Scientist: The surface this nanobody is to cover, on a DUF4406 domain-containing protein, takes in part of a helix, nearby strands and the C-terminal tail.

The target is: MKKLFISQQMRGRTNDEILTERRQAVQDVQRMIGEEVEPLNTFFTDYDGKPLEFLGKSIMMMAQADVVYFCKGWEDARGCRVERSAAENYDVKMVVSA

The starting nanobody is: QVQLVESGGGLVQAGGSLRLSCAASGYTSSIGIMGWFRQAPGKEREGVAAMDLVRGLTLYADSVKGRFTISRDKGKNTVYLQMDSLKPEDTATYYCAAVIGDGPWSQANQWGQGTQVTVSS

In silico complex, binder last:
Amino acid sequence: MKKLFISQQMRGRTNDEILTERRQAVQDVQRMIGEEVEPLNTFFTDYDGKPLEFLGKSIMMMAQADVVYFCKGWEDARGCRVERSAAENYDVKMVVSA
Amino acid sequence: QVQLVESGGGLVQAGGSLRLSCAASGYTSSIGIMGWFRQAPGKEREGVAAMDLVRGLTLYADSVKGRFTISRDKGKNTVYLQMDSLKPEDTATYYCAAVIGDGPWSQANQWGQGTQVTVSS
């Protein structure tokens, strides 16, 4: 089973909105690559550390991924922009939203 | 009942460019994903680029990322593959393919006849 890293904007969104987006991302990626994927757990409801520490944890999780997906609106989120740069510069396989 | 017709293949020198076209006809509203596979002699067919026409997602093979671009002509049911910085290892028969319905790209069920791309050194 392939591991999927999902980059999504968190600010201003409910947990339900985030989880629904994650479920859709899993289905979209599976459809495109033709393999089942397991999303890496990057959604932490009880995380209260500094934003930069959270980002560091997310990048460590991305290092385990077989494929990354950037959700619609990623361009507006500072953390997603950093994650996108890491994925691009380290040649991680991406499913790209147009 | 979808027909796919490729065009644009040919012979090109390494470093050159080609643009492949795939025109779809028939029940084109049923097409979920369109894209390209290629097969070199003695090798297994491999996916090159795919576009989910409903959600706008794209996927490229690692070997062509950054050199090939898949695009669509809005309203004409035509998908293009712009192939830049071509290498001899890109030499293959290129097939347009489509997924009818909501199945995955790996289960493409409509195929064109193929167009030959030959890249000389």

Colleague: Numbering runs sequentially along each chain, with no antibody scheme. All structures and binding effects here are computed, not measured. Each mutant is compared with the reference, the best design so far. Initially that is the starting nanobody, which has no reliable docked position.

Scientist: What do the nanobody mutations Leu57→Phe in CDR2 and Gly103→Ser in CDR3 do?

Colleague: Together they are predicted to weaken binding. Both enlarge a residue, but neither design docks convincingly, so contacts cannot explain the result.

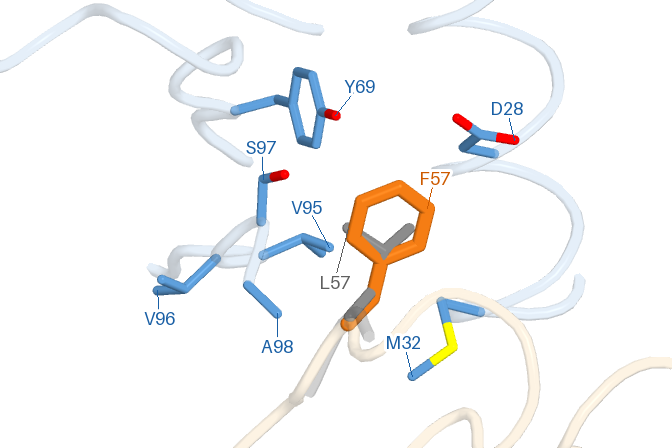
Leu57→Phe near target Asp28, Met32 and Tyr69, with the old side chain gray, the new one orange and target residues blue. Here and below, any dashes link polar atoms that lie close in one sampled model; the discussion ignores those that don't recur across predictions.

Scientist: And Met51→Ile in CDR2 with Trp105→Gln in CDR3?

Colleague: This mutant is also predicted to weaken binding. It adds branching and removes a large aromatic ring, but without a trustworthy complex the cause is unclear.

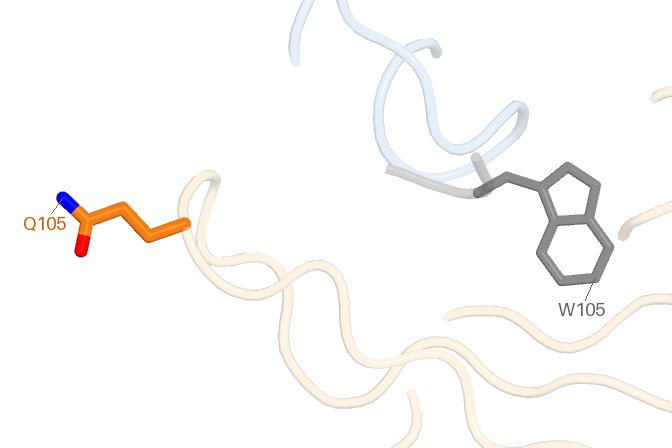
Trp105→Gln, with the old binder laid onto the new pose and no target residue close enough to draw.

Scientist: What about Gly103→Asn alone?

Colleague: It is predicted to weaken binding. Glycine's flexibility may matter to CDR3, though there are no dependable contacts to test that against.

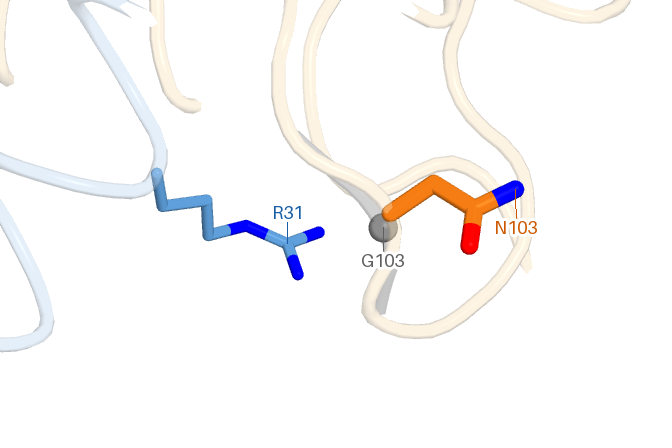
Gly103→Asn near target Arg31.

Scientist: How does Ser106→Thr, in CDR3, fare?

Colleague: It is predicted to strengthen binding, and this mutant becomes the reference. A credible complex now emerges, with Thr106 against target Gly34, just past the helix. Threonine's extra methyl may fill space beside a residue with no side chain, or steady CDR3.

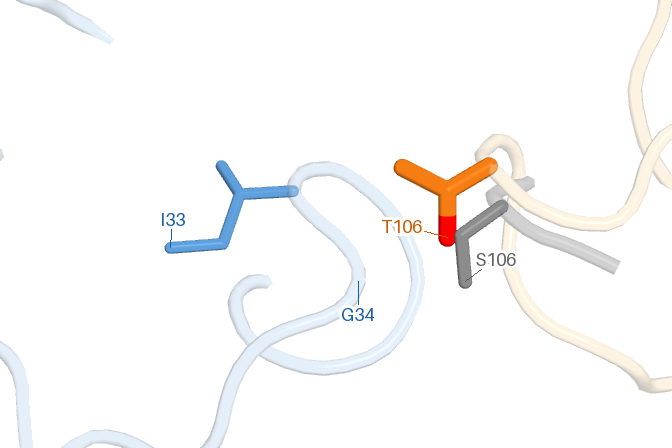
Ser106→Thr beside target Ile33 and Gly34.

Scientist: With Thr106 in place, what about Arg55→Gly in CDR2 and Pro104→Thr in CDR3?

Colleague: The pair is predicted to weaken binding greatly. Arg55 lies against Gln24 and Asp28 on the target helix, forming a salt bridge with Asp28, while Pro104 rests on target Arg31. The mutant gives up that charge and proline's rigidity, and no longer docks reliably. Either loss could be responsible.

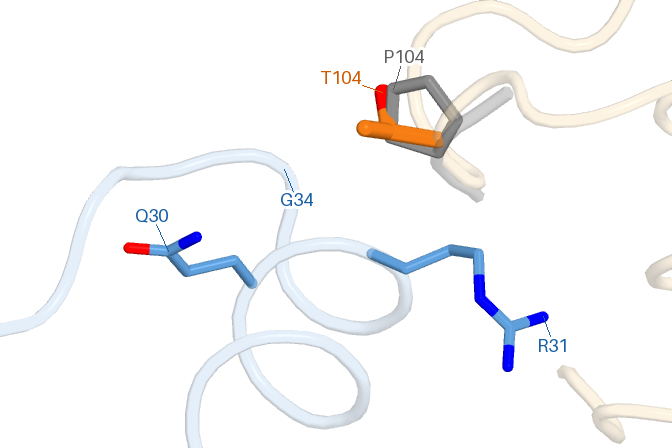
Pro104→Thr near target Gln30, Arg31 and Gly34.

Scientist: And the nanobody's Ile33→Phe, in CDR1?

Colleague: That is predicted to weaken binding sharply. The isoleucine touches target Arg31, and with phenylalanine the placement becomes uncertain. The larger ring may fit poorly among this reference's loops.

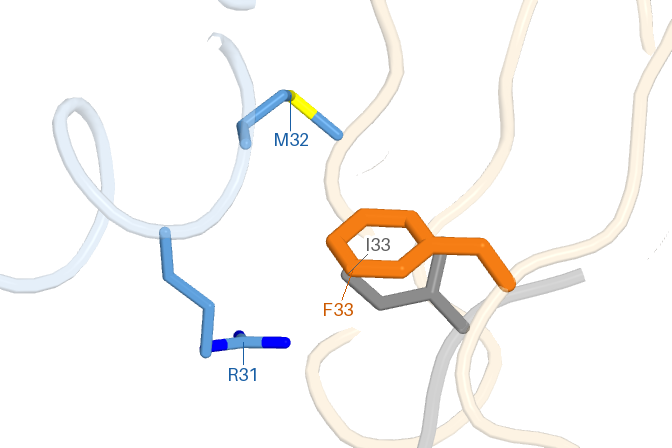
Ile33→Phe near target Arg31 and Met32.

Scientist: What happens with Leu59→Arg in CDR2 and Gly101→Ala in CDR3?

Colleague: They are predicted to weaken binding considerably. Leu59 sits against target Met32, Ile33 and Lys93, and Gly101's backbone hydrogen-bonds to target Arg31. The mutant has no dependable placement. Arginine seems ill suited to a greasy patch beside a lysine, but alanine could also disturb CDR3.

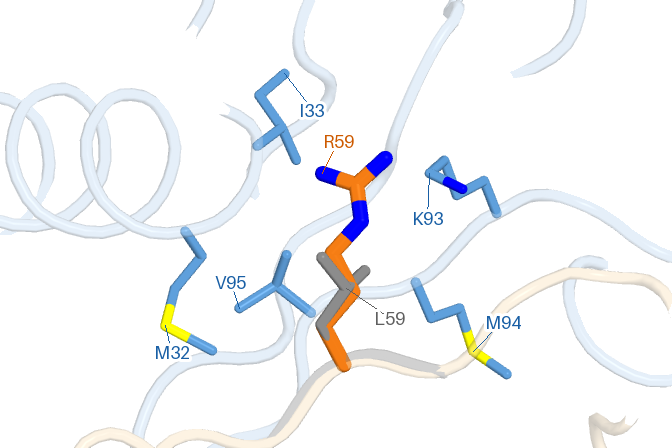
Leu59→Arg laid onto the earlier pose, near target Met32, Ile33 and Lys93.

Scientist: How about Arg55→His with Gly103→Thr?

Colleague: This combination is predicted to weaken binding greatly, leaving the docking uncertain. Histidine, shorter and mostly neutral, is probably a poor substitute in the salt bridge to target Asp28. Threonine might also strain the backbone where Gly103 hydrogen-bonds to target Arg31.

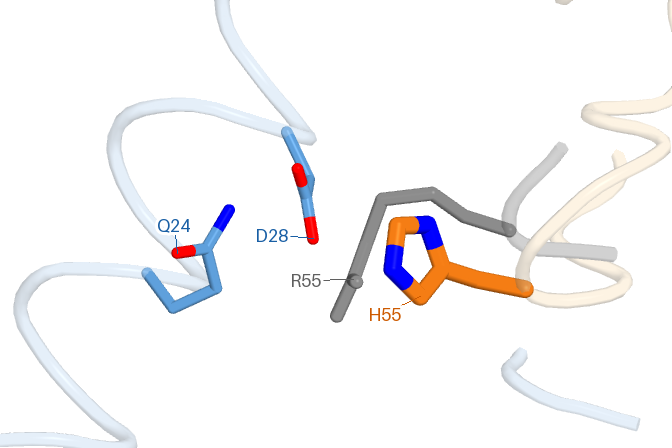
Arg55→His near target Gln24 and Asp28.

Scientist: And Asp52→Val in CDR2 with Gly103→Lys?

Colleague: These are predicted to weaken binding severely. Both original residues engage target Arg31, Asp52 through a salt bridge and Gly103 through its backbone. Removing a negative charge and adding a positive one near that arginine could explain why no convincing complex remains.

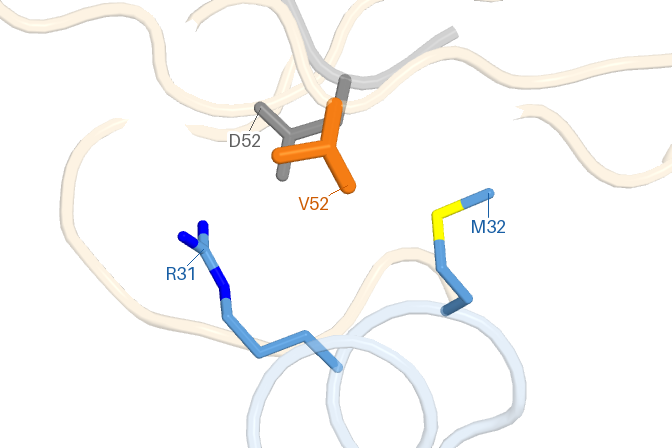
Asp52→Val near target Arg31 and Met32.

Scientist: What do Arg55→Tyr and Leu57→Ile do together?

Colleague: They are predicted to weaken binding substantially, and the docking becomes unreliable. Tyrosine cannot form Arg55's salt bridge. Isoleucine reshapes a side chain lodged among target Asp28, Met32, Tyr69, Val95 and Ser97, between helix and tail. This mutant cannot separate the two effects.

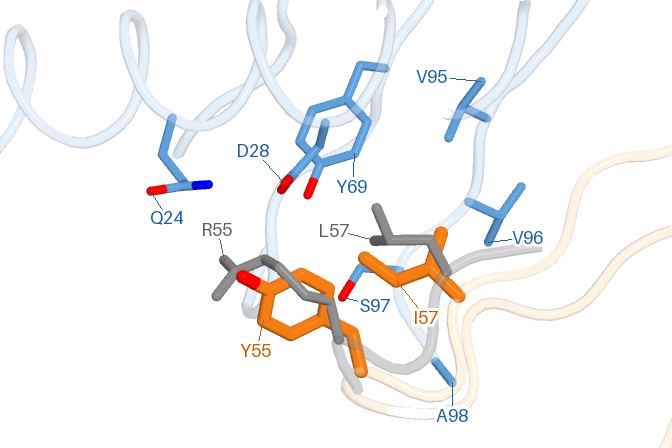
Leu57→Ile and Arg55→Tyr laid onto the earlier pose, near target Gln24, Asp28, Tyr69 and Val95.

Scientist: What about Leu57→Arg by itself?

Colleague: It is predicted to weaken binding greatly. Leucine's contacts give way to an uncertain placement. Although target Asp28 offers an opposite charge, the site around Met32, Tyr69 and Val95 is largely nonpolar and probably suits a long, charged side chain poorly.

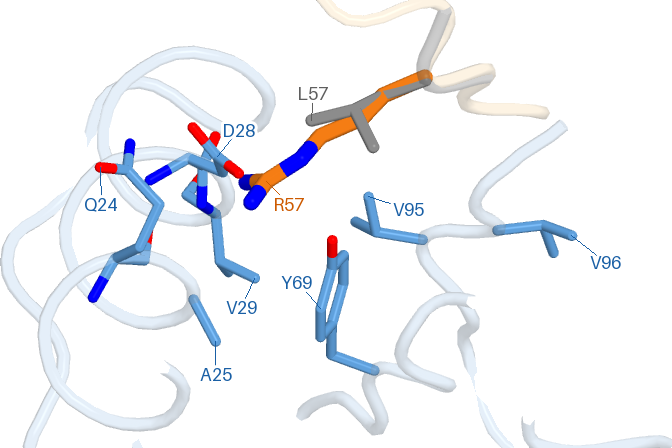
Leu57→Arg laid onto the earlier pose, near target Asp28, Val29, Tyr69 and Val95.

Scientist: And Leu57→Phe with Gly103→Tyr?

Colleague: The two are predicted to weaken binding markedly, with no reliable complex left. One ring may crowd leucine's site, and the other may disrupt Gly103's backbone bond to target Arg31.

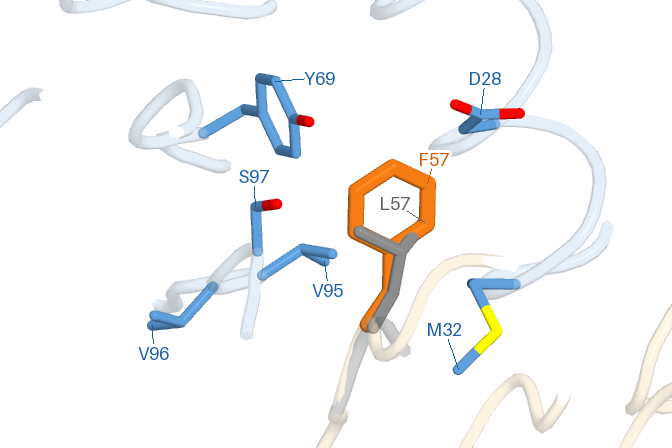
Leu57→Phe near target Asp28, Met32, Tyr69 and Val95.

Scientist: How does Leu57→Tyr with Gly101→Pro fare?

Colleague: This mutant is predicted to weaken binding greatly and cannot be placed with confidence. Tyrosine may be too bulky for leucine's site, while proline constrains the backbone where Gly101 bonds to target Arg31. Either might suffice.

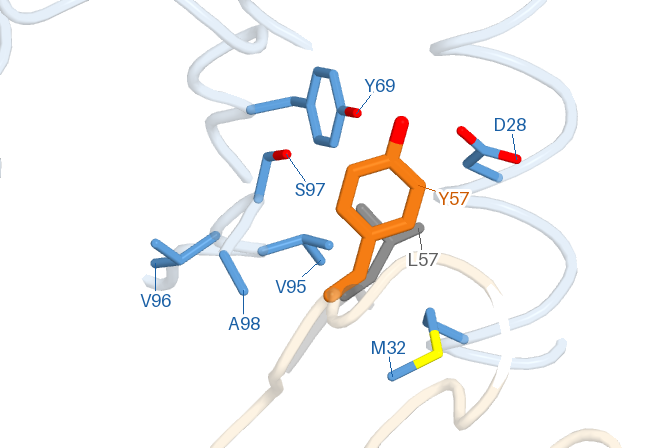
Leu57→Tyr laid onto the earlier pose, near target Asp28, Met32, Tyr69 and Val95.

Scientist: What about Ala50→Pro, in CDR2, with Leu57→Ile?

Colleague: That pair is predicted to strengthen binding greatly and becomes the reference. Ala50 only grazes target Met32, whereas Pro50 presses against it. Ile57 keeps leucine's contacts except with target Ser97. Nanobody Met51 and Thr58 now reach target Ala98, although Asp52 comes close to the like charge of target Asp28.

CDR2 may be seated more snugly, but neither mutation can take sole credit. Since isoleucine is tolerated here, Arg55→Tyr looks the likelier problem in the earlier pairing.

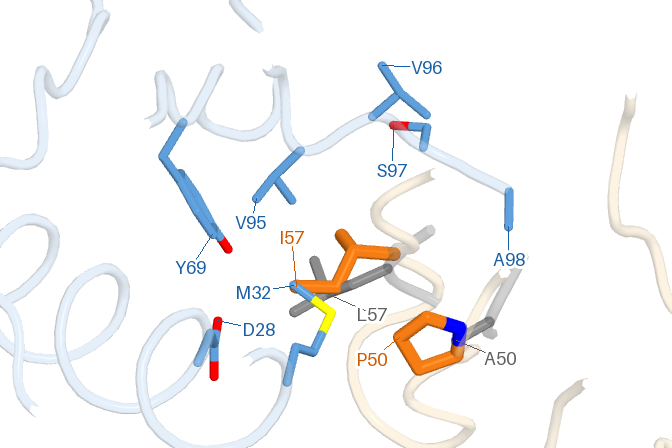
Leu57→Ile and Ala50→Pro near target Asp28, Met32, Tyr69 and Val95.

Scientist: On that reference, what do Ile33→Phe and, in CDR2, Gly56→Tyr do?

Colleague: They are predicted to strengthen binding, so both carry forward. Phe33 keeps isoleucine's contact with target Arg31 and adds Met32. Tyr56 retains glycine's backbone-to-backbone hydrogen bond with target Ala98, and nanobody Leu59 gains target Val67.

Phenylalanine alone fared badly before, so its effect may depend on Pro50, Ile57 or Tyr56. Alternatively, tyrosine may supply the gain, though its ring shows no new contact to explain that.

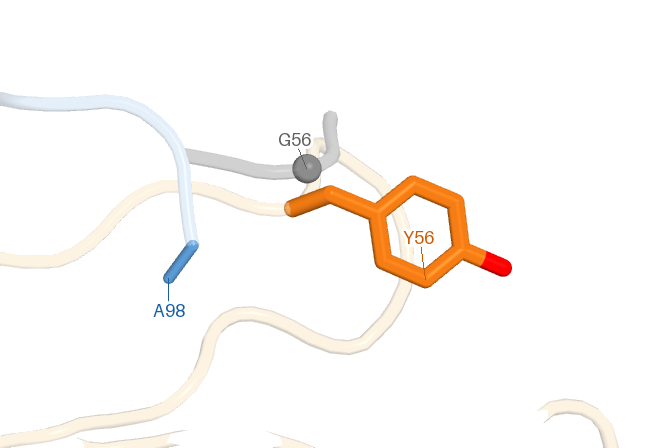
Gly56→Tyr beside target Ala98.

Scientist: And Tyr56→Arg with Gly103→Asn?

Colleague: These are predicted to weaken binding sharply, leaving the docking in doubt. Arginine could in principle keep Tyr56's backbone bond to target Ala98, and Gly103 now only brushes target Arg31, so contacts explain little. Asparagine was unfavorable alone earlier, which makes loop shape a suspect.

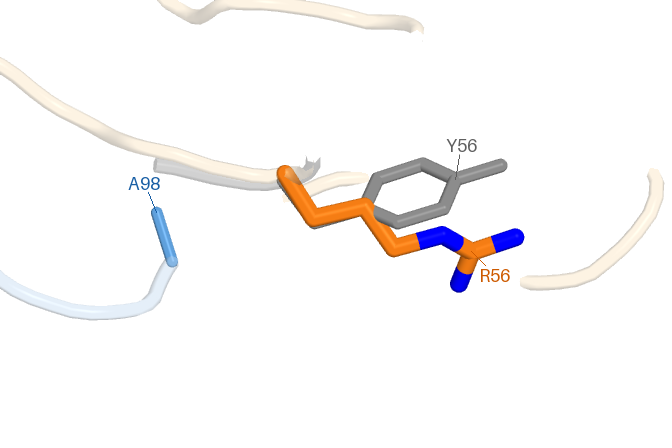
Tyr56→Arg laid onto the earlier pose, beside target Ala98.

Scientist: What about Phe33→Ser with Trp105→Asp?

Colleague: This mutant is predicted to weaken binding greatly. Both rings lie against target Met32, Phe33 also touches Arg31, and Trp105's backbone bonds to that of Arg31. With small polar replacements the complex becomes unreliable, plausibly because Met32 loses its nonpolar cover.

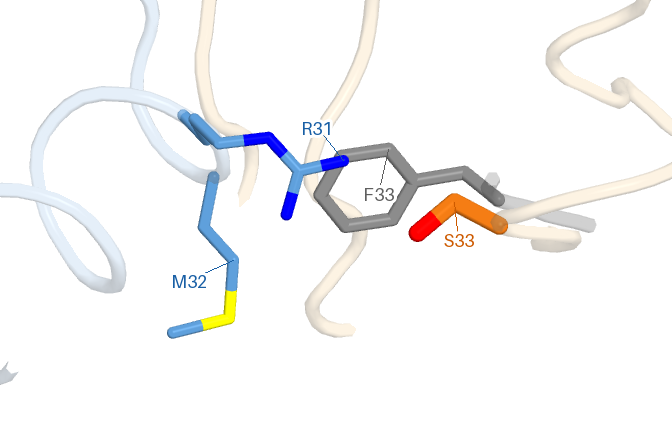
Phe33→Ser laid onto the earlier pose, near target Arg31 and Met32.

Scientist: Which design comes out best overall?

Colleague: The one carrying Ile33→Phe, Ala50→Pro, Gly56→Tyr, Leu57→Ile and Ser106→Thr. It has a confidently modelled interface and is predicted to bind far more strongly than the start.

Its sequence is: QVQLVESGGGLVQAGGSLRLSCAASGYTSSIGFMGWFRQAPGKEREGVAPMDLVRYITLYADSVKGRFTISRDKGKNTVYLQMDSLKPEDTATYYCAAVIGDGPWTQANQWGQGTQVTVSS

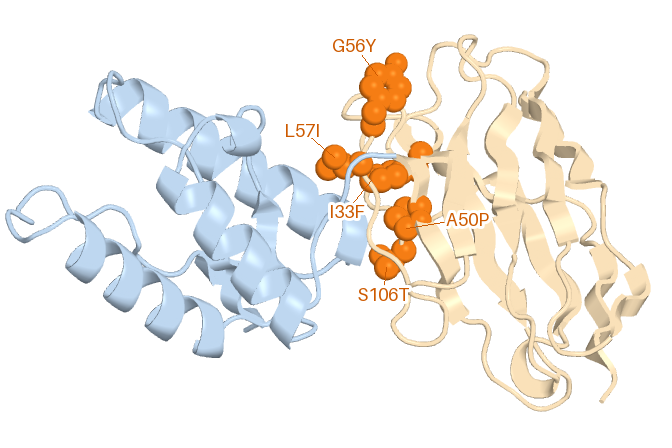
The final complex, with the target pale blue, the binder pale orange and side chains that differ from the start as orange spheres.

Scientist: So what does this target want from a binder?

Colleague: The predictions favor nonpolar side chains around target Met32, supplied by nanobody Phe33, Pro50, Ile57, Leu59 and Trp105, with Thr106 against target Gly34. They favor opposite charges too: Arg55 for target Asp28, Asp52 for target Arg31, and framework Asp62 for target Lys93. Along the target's tail, the backbones of nanobody Tyr56, Thr58 and Tyr60 hydrogen-bond to Ala98, Val96 and Lys93, respectively.

They argue against arginine or aromatic rings at nanobody position 57, giving up the salt bridges to the helix, shrinking the rings around target Met32, and replacing Gly101 or Gly103. Most of those warnings come from paired mutations, so they are tentative for any single position.